The target was a putative intracellular protease/amidase from Brevundimonas, possibly a single domain of it. The site combined an exposed strand edge, a neighbouring helix and hydrophobic side chains between them, approached by a 73-residue minibinder. Nothing was tested at the bench: the structures and all effects on binding were computed predictions.

Target sequence: MKAQAAKKTPYRNRFQRVPTRARIGLAMRRDMNFGPLGDVEPMIQAGGLSIAPISTGDASLHVNGVTVLPTAKAGDLESGDLKALVVPGGHSDEAGDKAVRELVDMARSKGLPVIAFGEGVVHATRAAGANPSDYVDAPAVVTDGDVVTMLADRDALSAATARIG

Starting binder: GIVRYVVERIGEGIYNVYNADADAPMIIHVVAEEMPENAAKVYALIFRGREMRTVRKEERGDVLYVDLRPVND

Binder strand 3 paired with the target's G65–L69 stretch, while the binder's helix reached target M32, F34 and E41. Below, residues belong to the binder unless marked as the target's.

## Step 1

The starting design received I27Y, I28V, H29I and N38H. I27 and I28 grazed the target, H29 packed on target L69 and T71, and N38 hydrogen-bonded to target N64. The variant was expected to be a weaker binder. I29 kept only L69, the pose shifted and F47 left target F34, with no single replacement clearly responsible.

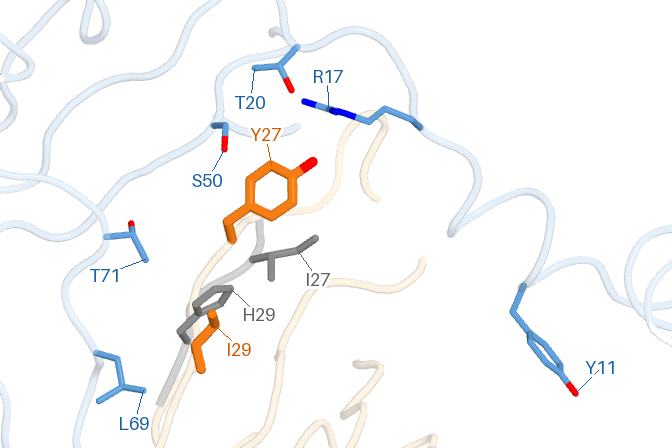
H29I and I27Y near target L69 and T71, with old side chains gray, new ones orange and target residues blue. Each close-up shows one of several predicted models, with close polar atoms joined by dashes; some don't hold up in repeat predictions, and the text doesn't count them.

## Step 2

D21F changed a loop residue without steady contacts, and A39V one that brushed target V66. This pair was also expected to bind more weakly than the start. Neither gained a contact and the pose moved, so the added bulk apparently bought nothing.

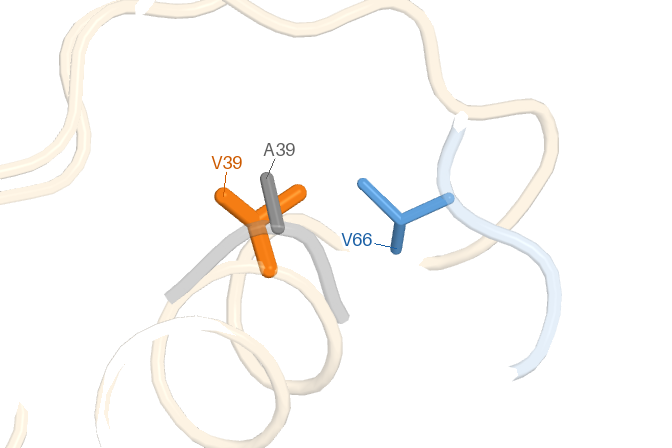
A39V beside target V66.

## Step 3

M26R and I46V altered residues lying against target E41, I44, Q45 and I51, and target M32, respectively. A much weaker binder was expected. In a shifted pose, R26 lost I51 and V46 hardly reached M32, suggesting poorer filling of the hydrophobic surface.

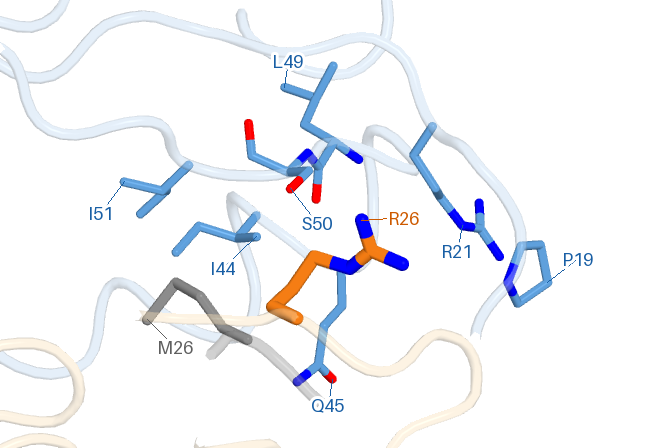
M26R near target I44, L49 and I51.

## Step 4

Next came A24Y and R48Q. A24's backbone hydrogen-bonded to target R21, and R48 formed salt bridges with target D39 and E41. The result was expected to be a stronger binder and became the current lead. Y24 packed on target V18 and Q45, while Q48 hydrogen-bonded to E41. Added ring surface plausibly helped, and the salt bridges seemed dispensable.

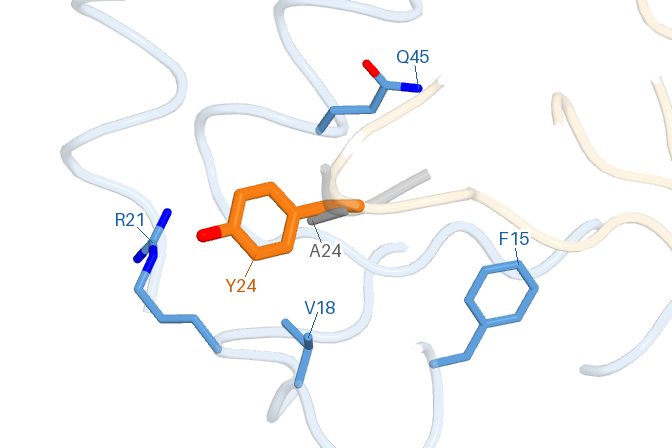
A24Y among target V18, R21 and Q45.

## Step 5

A39M and I46L replaced residues that skimmed target V66 and rested on target M32 and L61, respectively. Binding was expected to be much weaker than the current lead's. M39 packed on V66, L46 traded L61 for target V63, and N19 lost its hydrogen bond to target E41. The long methionine may have disturbed the helix's seating.

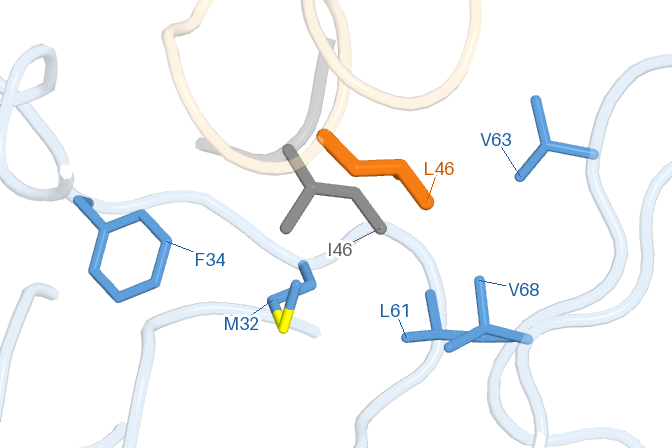
I46L near target M32, L61 and V63.

## Step 6

Y24F removed the hydroxyl from the ring against target V18 and Q45, and E33V changed a residue backbone-paired with target G65. The expectation was a weaker binder. F24 made backbone hydrogen bonds but lost the packing, and V33 lost the pairing; either could have mattered.

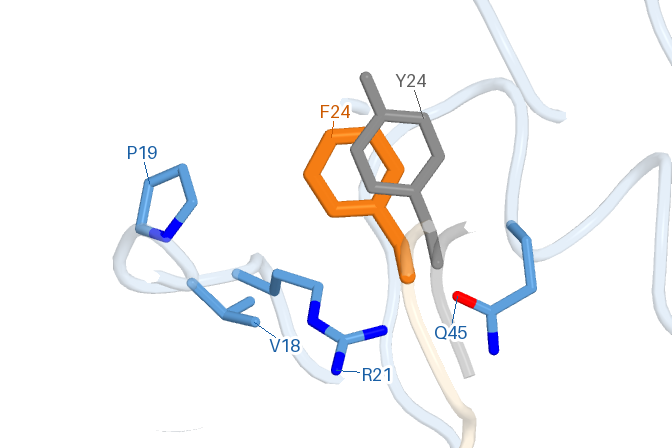
Y24F near target V18, R21 and Q45.

## Step 7

R4E, I14Y, Q48F and R60E came together. Q48 hydrogen-bonded to target E41, I14 grazed target L69, and the arginines had no steady partners. This design was expected to bind far more weakly. E4 gained a salt bridge with target K8 and Y14 packed on L69, but Q48's bond and F47's backbone bond to E41 disappeared. A phenyl ring probably suited this acidic patch poorly.

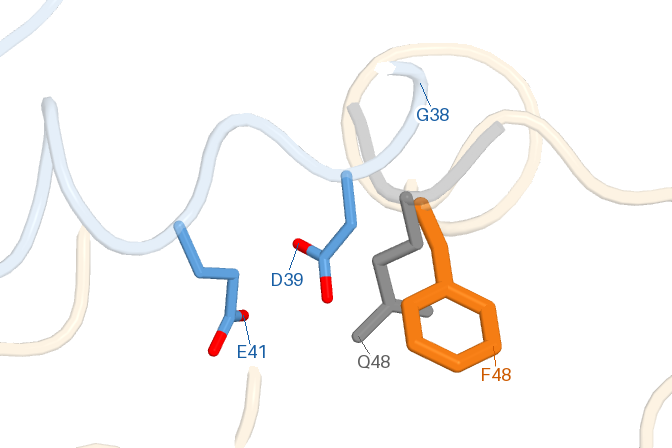
Q48F beside target D39 and E41.

## Step 8

The replacements were H29Q, A39P, Y43I and R60K. H29 touched target L69 and T71, A39 brushed target V66, Y43 hydrogen-bonded to target E41, and R60 lay clear. A weaker binder was expected. I43 lost contact, and although Y5 reached E41, N19's bond to it vanished. Proline, lacking a backbone NH, may also have strained the helix.

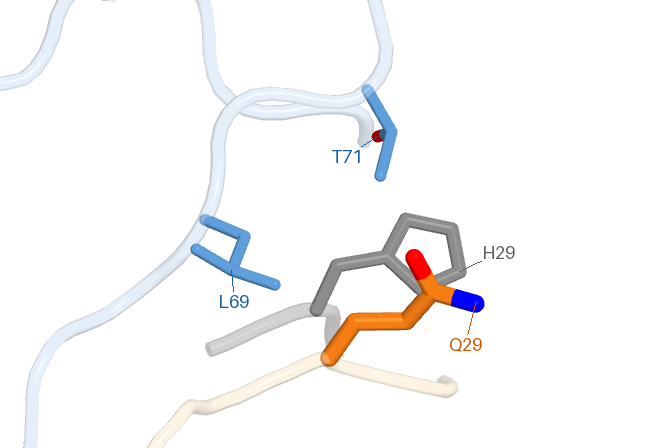
H29Q beside target L69 and T71.

## Step 9

N19K replaced a hydrogen-bond partner of target E41, and R56W a residue away from the interface. The variant was expected to be a far weaker binder. It could not be placed reliably on the target, leaving the cause open, but a positive charge near E41 did not guarantee a fit.

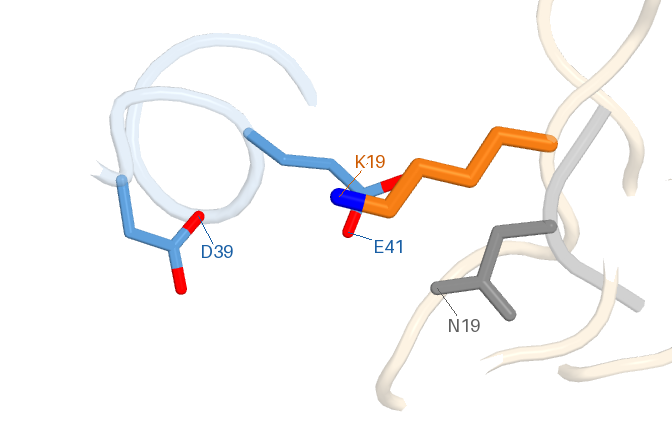
N19K near target D39 and E41, with the variant overlaid on the earlier pose.

## Step 10

V30R, L45I, Q48N and V63L were combined. V30 sat on target V66 and V68, L45 grazed target V63, Q48 bonded to target E41, and binder V63 had no steady contact. Again, much weaker binding was expected. No trustworthy pose emerged; forcing charged arginine against two valines was a plausible cause.

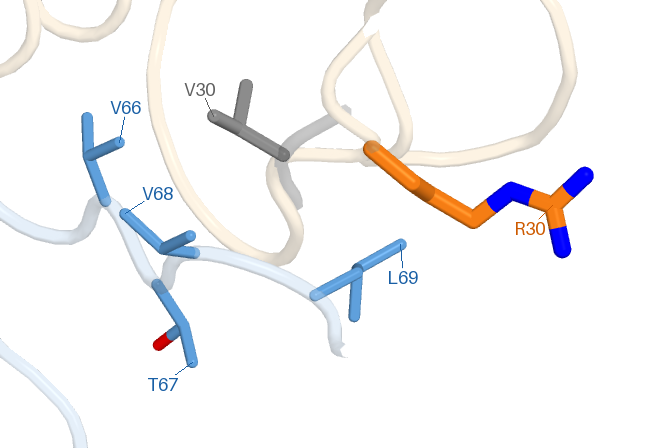
V30R near target V66 and V68, superposed on the earlier pose.

## Step 11

This step made A20M, H29S, A32H and Q48W. The alanines lightly touched target R14 and target G65 and V66, H29 packed on target L69 and T71, and Q48 bonded to target E41. Expected binding fell steeply. M20 gained a backbone bond to R14 and H32 packed on V66, but W48 lost the hydrogen bond to E41, possibly the costlier change.

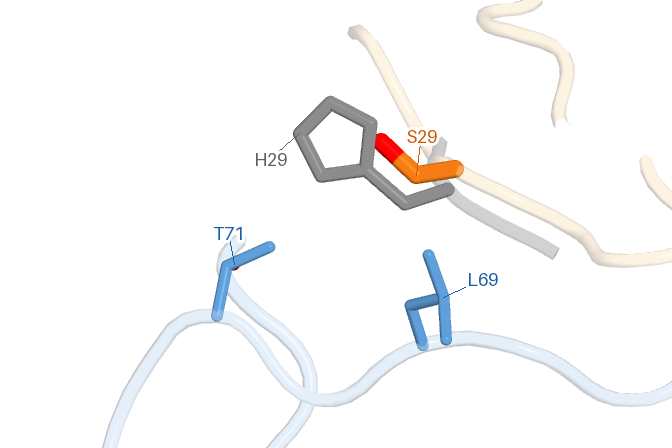
H29S beside target L69 and T71.

## Step 12

Y18I, H29L, N38Y and G49T followed. Y18 lay on target Y11 and F15, H29 on target L69 and T71, N38 bonded to target N64, and G49 skimmed target G38. A far weaker binder was expected. L29 kept its contacts and T49 bonded to target D39, but I18 lost Y11 and Y38 lost N64. Extra bulk at both helix ends may explain the accompanying pose shift.

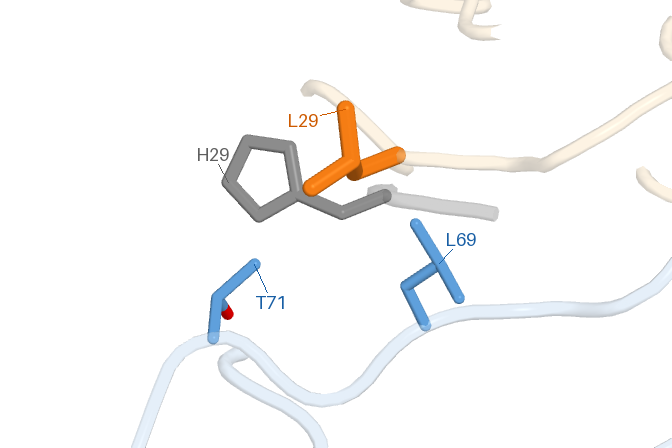
H29L beside target L69 and T71.

## Step 13

Here the replacements were M26N, V31L, E33D and I46L. M26 packed on target I44 and I51, V31 and E33 paired with target T67 and G65, and I46 touched target M32 and L61. Expected to be a stronger binder, this became the current lead. N26 kept its packing and added a hydrogen bond to I51's backbone, the strand pairing held, and L46 also reached target F34. These gains probably helped, and suggested that leucine alone had not caused step 5's drop.

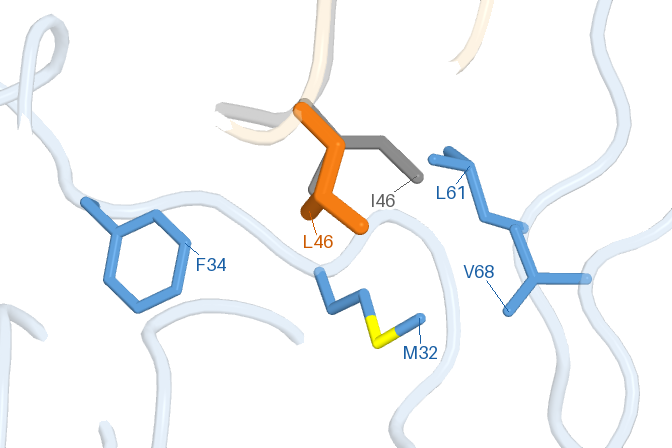
I46L among target M32, F34 and L61.

## Step 14

N26W changed the residue bonded to target I51, and L31K one packed on target L69. The pair was expected to give a weaker binder. W26 touched more residues and bonded to target L49 instead, but Y24's packing on target Q45 went, and K31 left L69. Wider contact at 26 apparently did not compensate.

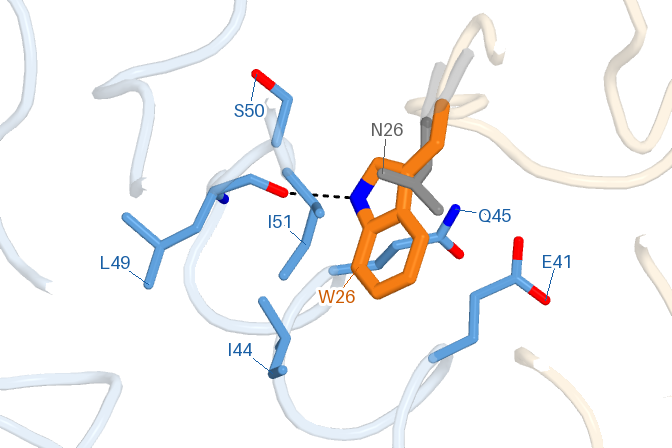
N26W near target I44, L49 and I51.

## Step 15

I27M and A39N altered marginal contacts, V42A a residue on target V63 and V66, and F47T a ring against target F34, I44 and I51. Binding was expected to weaken greatly. A42 scarcely reached the target, T47 packed only on target V40, and the pose shifted, consistent with an underfilled hydrophobic core.

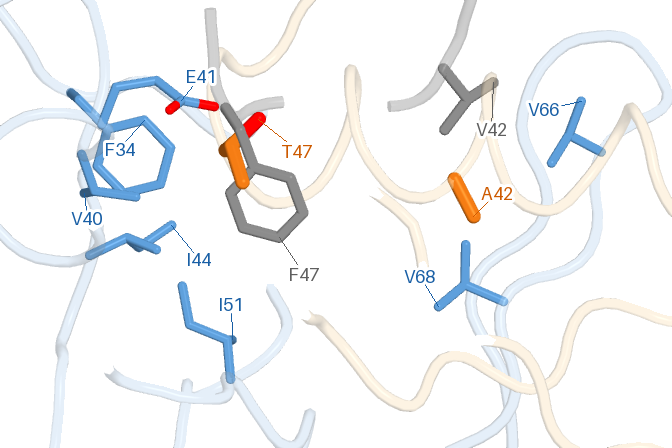
F47T and V42A near target F34, I44, I51 and V66.

## Step 16

D23E, D33N, L46K and F47W came next. D23 and D33 made backbone bonds to target Q45 and G65, while L46 and F47 shared target F34. The design was expected to be a weaker binder. E23 kept its bond, but N33 lost the pairing, and neither K46 nor W47 packed on F34. W47 lay on target L26 and M32 instead, suggesting that shape mattered beyond aromaticity.

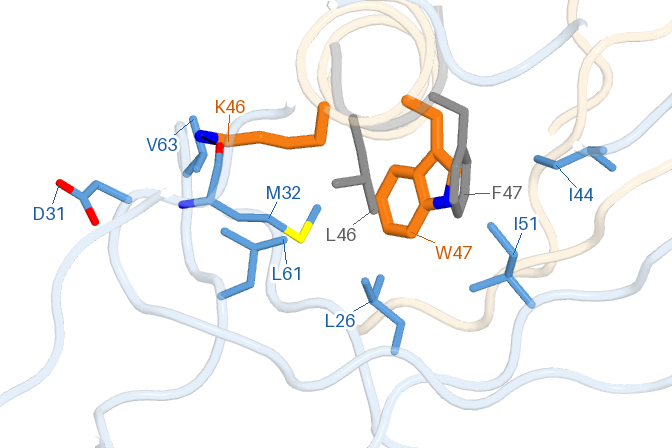
F47W and L46K near target L26, M32 and L61.

## Step 17

This variant carried I27D, L46M, F47L and Q48T. I27 grazed target I51, L46 and F47 filled the patch around target F34, and Q48 bonded to target E41. A much weaker binder was expected. D27 gained several bonds, including a salt bridge with target R23, yet the F34 packing and three hydrogen bonds to E41 disappeared. The central losses probably outweighed the peripheral gains.

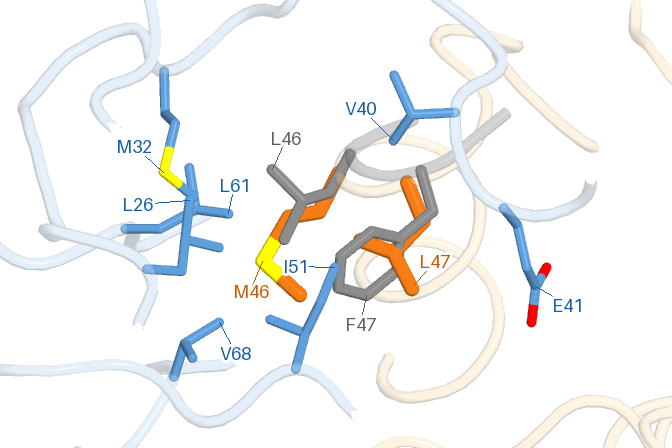
F47L and L46M near target M32, E41 and L61.

## Step 18

D23K, H29T, A32V and N72D were introduced. D23's backbone bonded to target Q45, H29 paired with target L69 and packed on it and target T71, A32 brushed target V66, and N72 lay clear. The variant was expected to be a stronger binder and became the current lead. K23 and T29 kept the backbone bonds, although T29 lost the packing, and V32 settled on V66. Threonine and valine both favor strands and may have steadied the pairing.

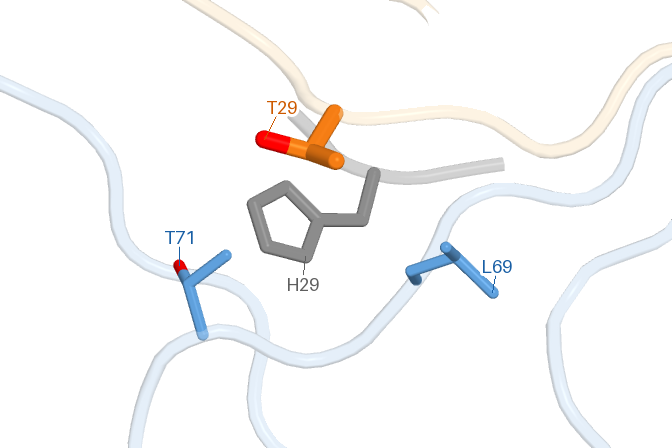
H29T beside target L69 and T71.

## Step 19

I10L and I14L changed residues with little or no contact, while L31K and F47G changed those packed on target L69 and L26, respectively. Far weaker binding was expected. Both K31 and G47 kept their backbone bonds but lost their packing, and the pose shifted. Backbone bonds alone seemed insufficient.

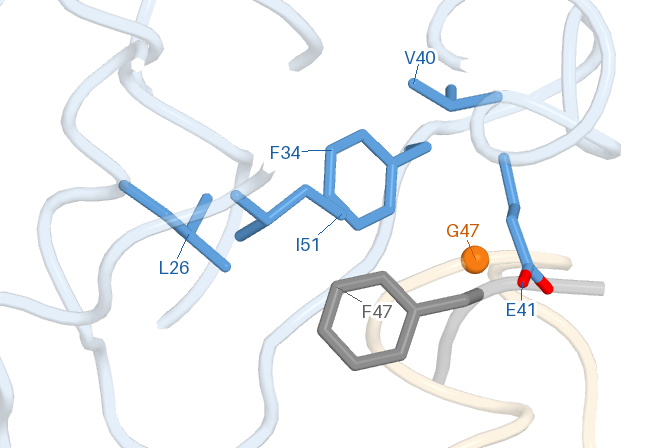
F47G near target L26, V40 and E41.

## What the target wanted

The best design came from step 18, carried the replacements of steps 4, 13 and 18, and was expected to be a far stronger binder than the start, with a confidently modelled interface.

Final binder: GIVRYVVERIGEGIYNVYNADAKYPNIITVLVDEMPENAAKVYALLFQGREMRTVRKEERGDVLYVDLRPVDD

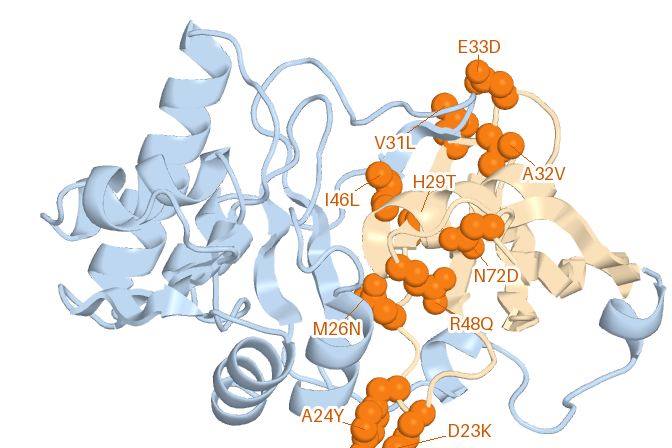
The final complex, target pale blue and binder pale orange, with side chains differing from the start as orange spheres.

Replacements always came in groups, so individual preferences remained inferences. The predictions favored backbone pairing from T29, L31 and D33 to target L69, T67 and G65, backed by aliphatic side chains at 30–32 and 42. They favored leucine at 46 against target M32 and phenylalanine at 47 against target L26. Target E41 suited the neutral hydrogen-bond donors N19, Y43 and Q48, while the loop did best with tyrosine at 24 against target Q45 and asparagine at 26 bonding to target I51.

The predictions disfavored designs that replaced F47, enlarged A39, put aromatic rings at 48, or placed charges at 30, 31 or 46. New peripheral contacts did not make up for losing the central ones.